# A minibinder at the surface of a DUF4440 protein

The target was a bacterial DUF4440 domain-containing protein.

Target sequence: MNDHPDLIDFEHRGWAALSSSPEQAKAFYSSILADDAQMLFPGEMRLVGKQEILEMMGGLPWQSFQISDVQQIALSDTGRVITYKVIAQRTGSDPYRALICSVYALRGGVWQLVVHQQTRA

Starting binder, 88 residues: GDDIIEEILELLIEVAREHGKSDRAIRKIVRWFRSQRDRFEDMSDEKFGAIREILRSDGSPSEKLERLARIIFGDDDDERYFAFLLLL

Folding the sequences together gives this model.
């Protein structure tokens, strides 16, 4: 059984894509998002569904990011939660610090991101 | 006072389009920003002056938006400050 090592890698690759370009971010998240995925951001910004999430993708690339304190919770053979801390930096802005919760589900043999929540730290 | 809010919204829309956001995404960003309008009702004349100075300055649209976010939200609402920056 795959013990899900690639899910932590998915989180790193997601932040790397957000640090590259809107096109790379859209391509990566299109490959991993569930159709019914939701994202919850600070300031009461909630995105519902794969298409809305992808349409909101973009913005100034992060100049750098650091992921730390990674933990996993195995809900079942088909469900996993990844939590971690991120510190991300853009030129001219204060550092963004957040605790992240990402929920993945195995559907049809494919692991998909179902919920992603960022809680400002 | 709606003139200054509309000037900020024009800048927001410009940056969002440059970043490849769809018309639907832009409408969501605009609705979110308009829902913050209570902040402008209590804003000091000094902050309005600072906002106007930024809008007239030579900085890039993205640089202006970061500076505006700090004036509008940065003193007492870190969540809205970062939400504003994360949207763009």
């Amino acid at each position: 059984m795959n013990d899900h090592p690639d899910l932590i890698d998915f989180e790193h690759r997601g932040w790397a894509a957000l640090s590259s370009s809107p096109e790379q971010a859209k391509a990566f998240y299109s490959s991993i998002l569930a159709d019914d995925a939701q994202m919850l951001f600070p300031g009461e910004m909630r995105l519902v569904g794969k298409q809305e999430i992808l349409e909101m993708m973009g913005g100034l690339p992060w100049q750098s990011f650091q992921i730390s304190d990674v933990q996993q919770i195995a809900l079942s053979d088909t469900g996993r939660v990844i939590t971690y801390k991120v510190i991300a930096q853009r030129t001219g802005s204060d550092p963004y610090r957040a605790l992240i919760c990402s929920v993945y589900a195995l559907r049809g043999g494919v692991w998909q991101l179902v919920v992603h929540q960022q809680t400002r730290a | 006072g709606d003139d200054i809010i509309e000037e900020i919204l024009e800048l927001l829309i410009e940056v969002a389009r440059e970043h490849g956001k769809s018309d639907r995404a832009i409408r969501k960003i605009v609705r979110w920003f308009r829902s913050q309008r209570d902040r402008f009702e209590d804003m000091s004349d000094e902050k309005f002056g600072a906002i106007r100075e930024i809008l007239r300055s030579d900085g890039s649209p993205s640089e202006k938006l970061e500076r505006l976010a700090r004036i509008i939200f940065g003193d007492d609402d870190d969540e809205r400050y970062f939400a504003f920056l994360l949207l763009l």

Every structure and binding effect described here was computed, not measured.

## Helix 2 and the binder's tail

The A25M and L88V variant was predicted to be a far weaker binder than the baseline, the best design so far. Binder A25, in helix 2, had rested against target E55 and M56, while the terminal L88 had made backbone hydrogen bonds with target G59 and L60. The variant could not be placed reliably on the target, so neither swap could be singled out. Both were dropped.

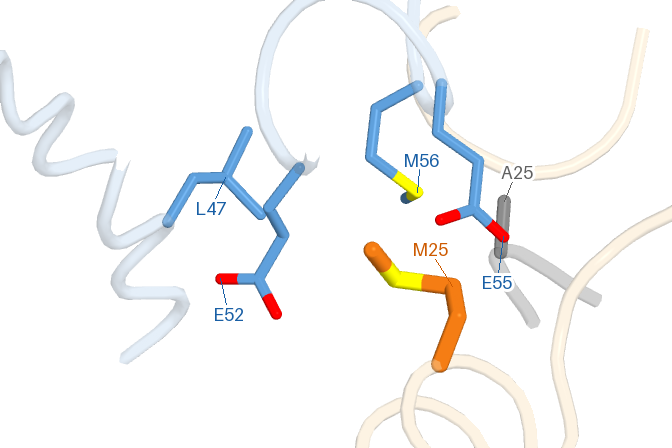
A25M near target L47, E52, E55 and M56, with the old side chain gray, the new one orange and target residues blue. The close-ups each come from a single predicted structure, whose polar contacts are dashed; the text follows the consensus of the predictions, so the two can differ.

Under L88E, predicted affinity fell sharply, and the starting design stayed. Again no trustworthy complex emerged. Glutamate can make the same backbone bonds as leucine, so the old contacts did not explain the loss, though a charged side chain may have been unwelcome there.

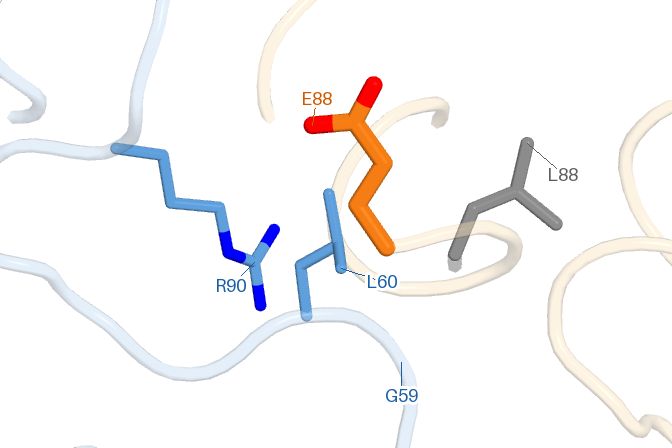
L88E with target G59, L60 and R90.

## Helix 4 beside target L60

S62R strengthened predicted binding and became the baseline. Both residues touched target L60, but arginine's longer chain may have offered that leucine more nonpolar surface. The gain came even though its positive charge lay close to target R90. Elsewhere, binder K21 gained a hydrogen bond to the backbone of target G58, and binder L88 lost its bond to target G59.

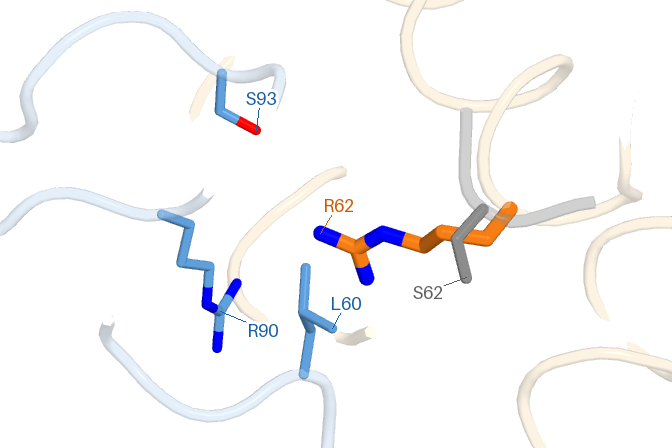
S62R with target L60, R90 and S93.

## Helix 2, its preceding loop and helix 5

Carrying R24K and E79M, the binder was expected to bind less readily, and the pair was set aside. Binder R24, in helix 2, had only grazed target Q51 and E55, and lysine held no lasting contact. In helix 5, E79 had lain against target R120, whereas methionine met target G43. The binder also shifted on the target, and the cost could not be divided between the swaps.

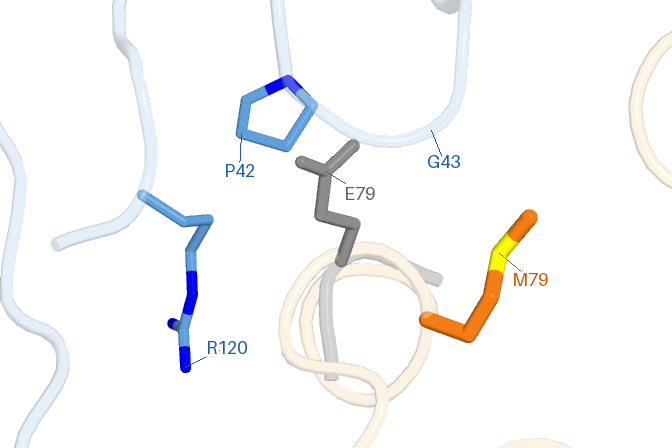
E79M with target P42, G43 and R120.

Following S22T and Y81D, the binder was predicted to bind about as strongly as before, so the baseline stood. Threonine preserved the loop serine's hydroxyl, along with its hydrogen bond and contact with target E55. Binder Y81, in helix 5, had leaned on target D94 and bonded to its backbone, while aspartate merely brushed target P42, G43, Y96 and R120. Two salt bridges vanished elsewhere, but new contacts from binder K21, L86 and L87 may have compensated.

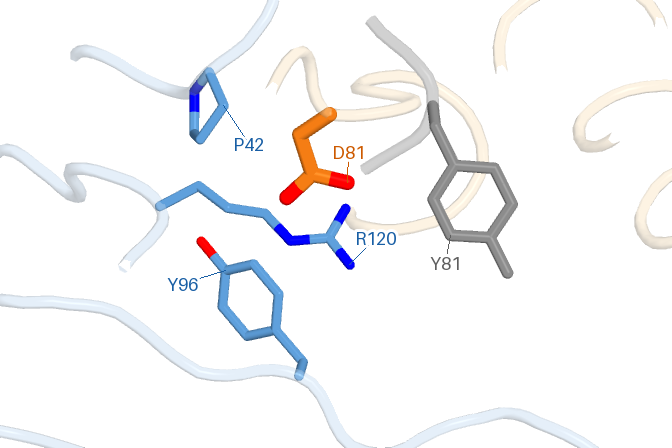
Y81D with target P42, Y96 and R120, the old binder laid onto the new pose.

W32F with I71V appeared highly unfavorable to modelled binding, and neither was kept. Binder W32, in helix 2, had touched target M45 and hydrogen-bonded to the backbone of target G43. Phenylalanine kept the M45 contact but, having no ring NH, lost the bond. That was a plausible cause, although the other swap could have mattered too: position 71 made no steady target contact with either residue, but might have supported the binder's fold.

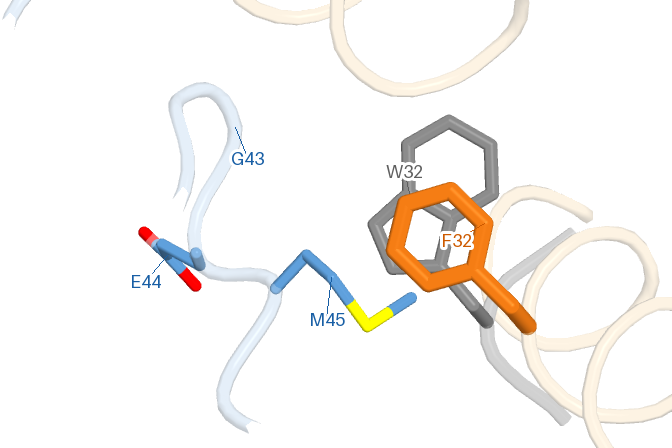
W32F with target G43, E44 and M45.

The K28R and L85F variant was a much weaker predicted binder than the baseline and was discarded. Binder K28, in helix 2, had nestled among target M45, L47, E52 and M56, with a salt bridge to E52 and a hydrogen bond to the R46 backbone. Arginine kept both polar links but no longer sat snugly against L47 and E52. In helix 5, F85 retained leucine's backbone bond to target R90. Arginine's broader tip may have fitted poorly, but its effect was not isolated.

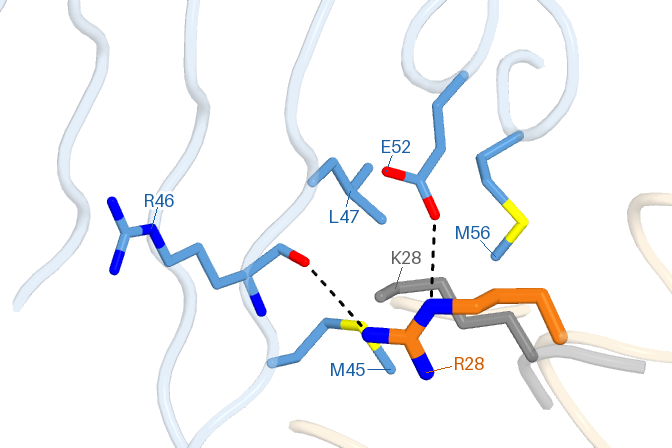
K28R with target M45, R46, L47, E52 and M56.

## Helix 1 at the target's glycine loop

Under H19Q, computed affinity rose, and the swap joined S62R in the baseline. Histidine had touched target G59, and glutamine settled against target G58 instead. Glycines leave the backbone exposed, and a flexible side chain may have followed that surface better than a ring. Binder K21 also traded its hydrogen bond to target G58 for contact with target M56.

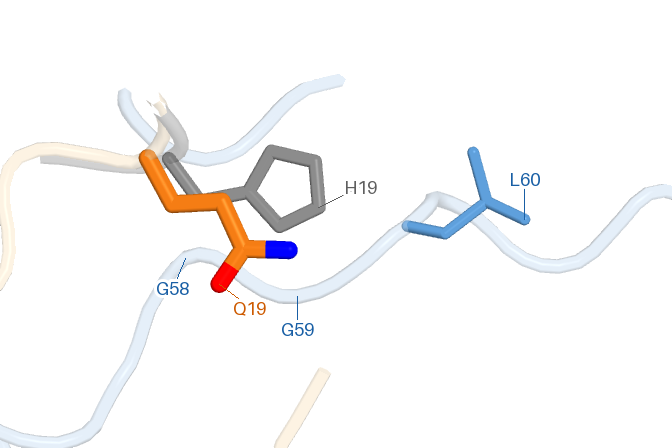
H19Q with target G58, G59 and L60.

## The middle of helix 5

F82I weakened predicted binding and was not retained. The phenylalanine had spanned target D94, P95, Y96 and R120. Isoleucine kept Y96 and R120 and reached target P42, but gave up D94 and P95, while neighboring binder Y81 also let go of D94. A flat aromatic ring probably covered this patch better than a shorter, branched chain.

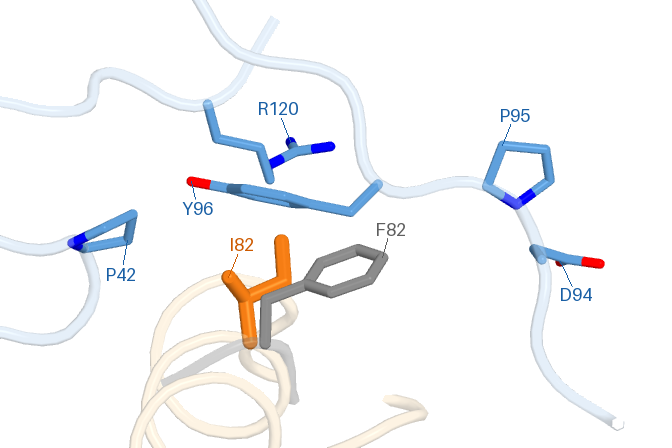
F82I with target P42, D94, P95, Y96 and R120.

With A83F, the binder was expected to engage the target less readily, leaving the baseline unchanged. Alanine had made only glancing contact with target P42 and G43, and phenylalanine found no steady partner. The binder shifted, and its E79 lost a hydrogen bond to the target G43 backbone. The ring may have been too bulky for the original arrangement.

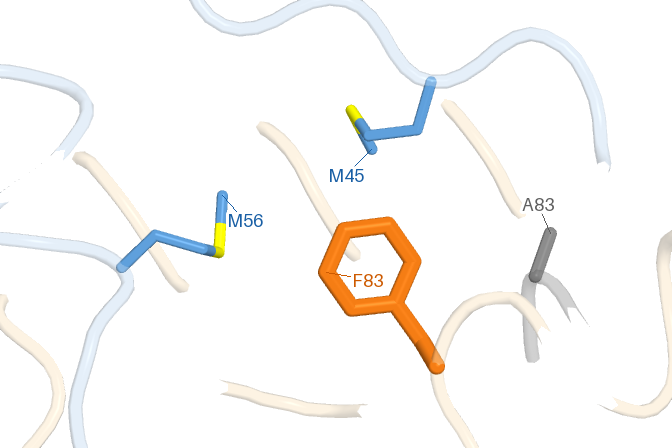
A83F with target M45 and M56, the old binder laid onto the new pose.

## Helix 2 against the target's methionines

Following A25W, modelled binding was far weaker, and alanine stayed. Tryptophan touched target M56 but lost alanine's contact with target E55, and nearby binder Q19, K21 and S22 each lost a contact too. A large side chain probably held the two helices apart, a reading consistent with the earlier variant containing A25M.

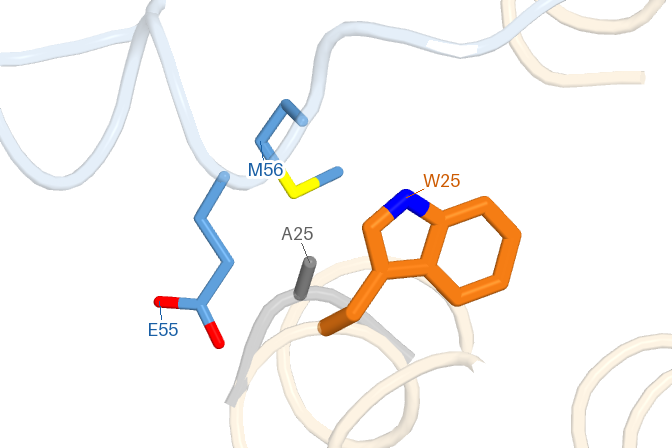
A25W with target E55 and M56.

K28W together with A83F seemed very unfavorable to predicted binding, and both were rejected. Tryptophan still touched target M45 and M56 but lost lysine's contacts with target L47 and E52, including the salt bridge, and its bond to the R46 backbone. F83 again had no stable partner, the binder moved, and its W32 came away from target G43 and M45. Since A83F alone had cost less, K28W probably added damage of its own.

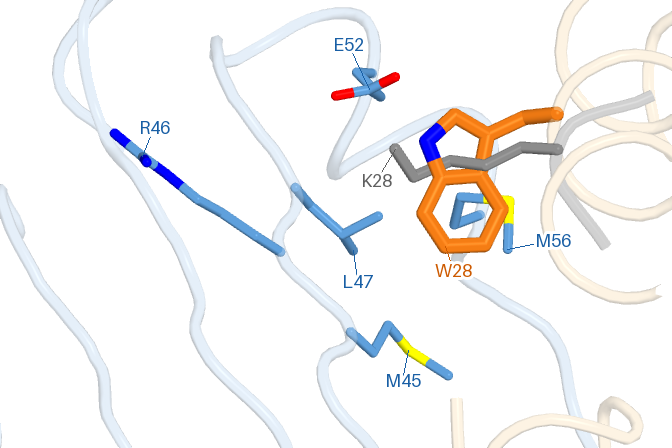
K28W with target M45, R46, L47, E52 and M56.

## Helices 4 and 5

The R62W and R80Q variant was a stronger predicted binder and became the baseline. Binder W62 kept the contact with target L60 while removing the positive charge beside target R90, which plausibly relieved repulsion. Binder R80 had formed a salt bridge with target E44, whereas glutamine only skimmed target G43. Binder E79 also moved from target R120 to P42. The swaps arrived together, so neither could claim the gain alone.

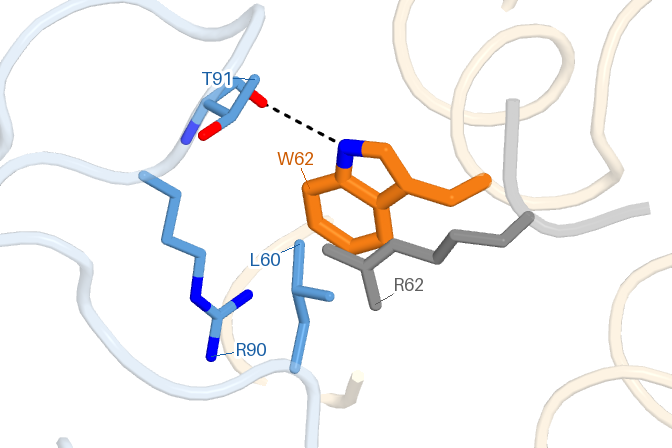
R62W with target L60, R90 and T91.

## The loop between helices 1 and 2

Under K21F, predicted affinity dropped steeply, so lysine remained. It had donated a hydrogen bond to the backbone of target G58. Phenylalanine lay against target M56 and G58 but could not donate that bond, although binder Q19 took up one to G58. Binder S22 lost close contact with target E55, and binder A25 with target M56, suggesting that the ring disturbed its neighbors' fit.

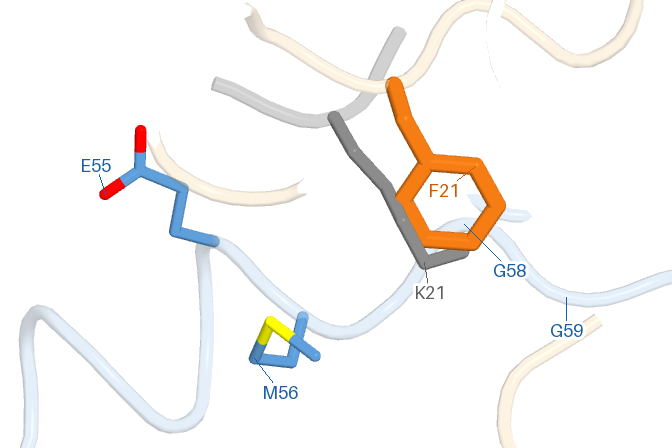
K21F with target E55, M56, G58 and G59.

## Along helix 5

Y81N weakened computed binding and was left out. Asparagine made no lasting target contact, losing tyrosine's hold on target D94, and binder E79 slipped from target P42 and G43. Tyrosine's reach may have helped seat the helix. Yet Y81D had also lost D94 with little net change, alongside S22T in an earlier baseline, so the value of this contact seemed to depend on context.

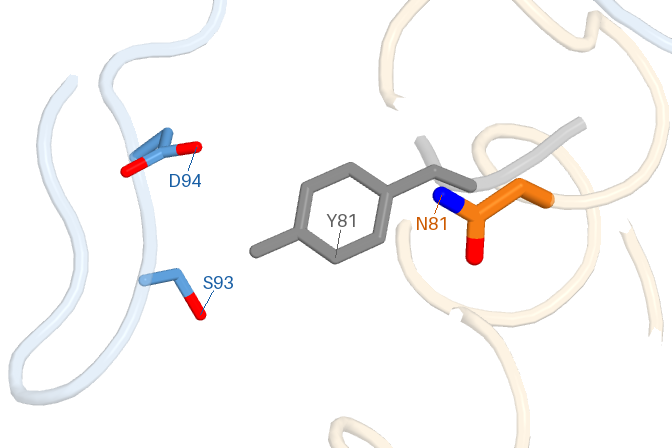
Y81N with target S93 and D94.

Bearing E79G and L86V, the binder was predicted to bind less readily, and the baseline held. Binder E79 had touched target P42 and bonded to the G43 backbone, while glycine hardly reached the target. Binder L86 had fitted against target P42, W62 and Y96; the shorter valine kept only Y96 and picked up target F41. Lost contacts at either site, or glycine's tendency to loosen helices, could have been responsible.

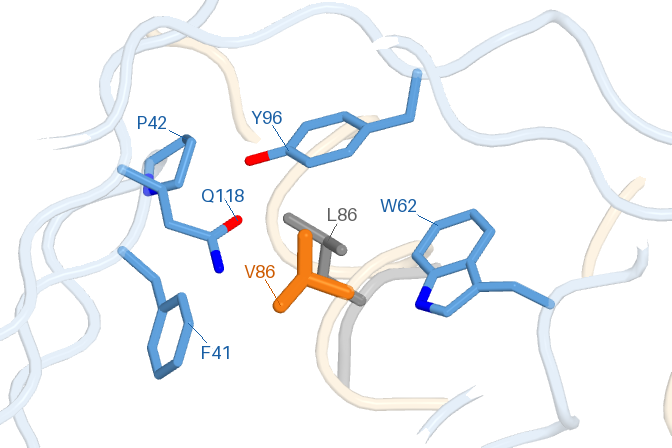
L86V with target F41, P42, W62, Y96 and Q118.

## The whole interface

The best design differed from the start by H19Q, S62W and R80Q. It was predicted to bind far better than the starting binder, with a confidently modelled interface.

Final binder: GDDIIEEILELLIEVAREQGKSDRAIRKIVRWFRSQRDRFEDMSDEKFGAIREILRSDGSPWEKLERLARIIFGDDDDEQYFAFLLLL

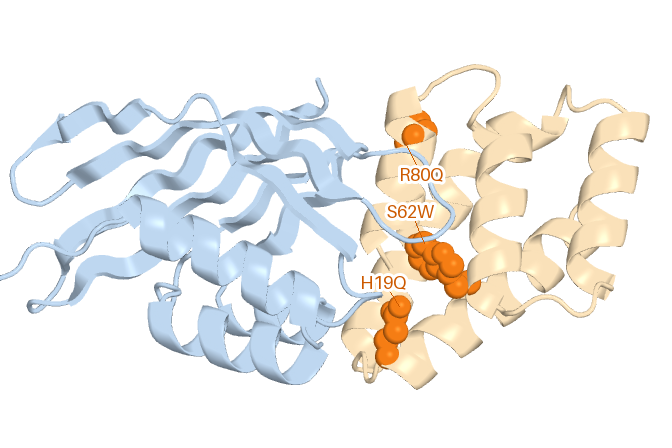
The final complex, with the target pale blue, the binder pale orange and side chains that differ from the start as orange spheres.

Around target M45, E52, E55 and M56, the predictions favored a small residue at binder position 25, a slender positive lysine at 28 and a hydrogen-bonding tryptophan at 32, although the last two were tested only in paired swaps. Beside target G58 and G59, they favored flexible polar side chains, glutamine at 19 and lysine at 21. Against target L60, they favored a large side chain at 62, with tryptophan accompanying glutamine at 80 in the best design.

On the target surface formed by P42, D94, P95 and Y96, the predictions favored aromatic residues at binder positions 81 and 82, alanine at 83 and, less certainly, glutamate at 79 and leucine at 86. They argued against bulky rings at 21, 25, 28 and 83, and against replacing the terminal leucine with glutamate.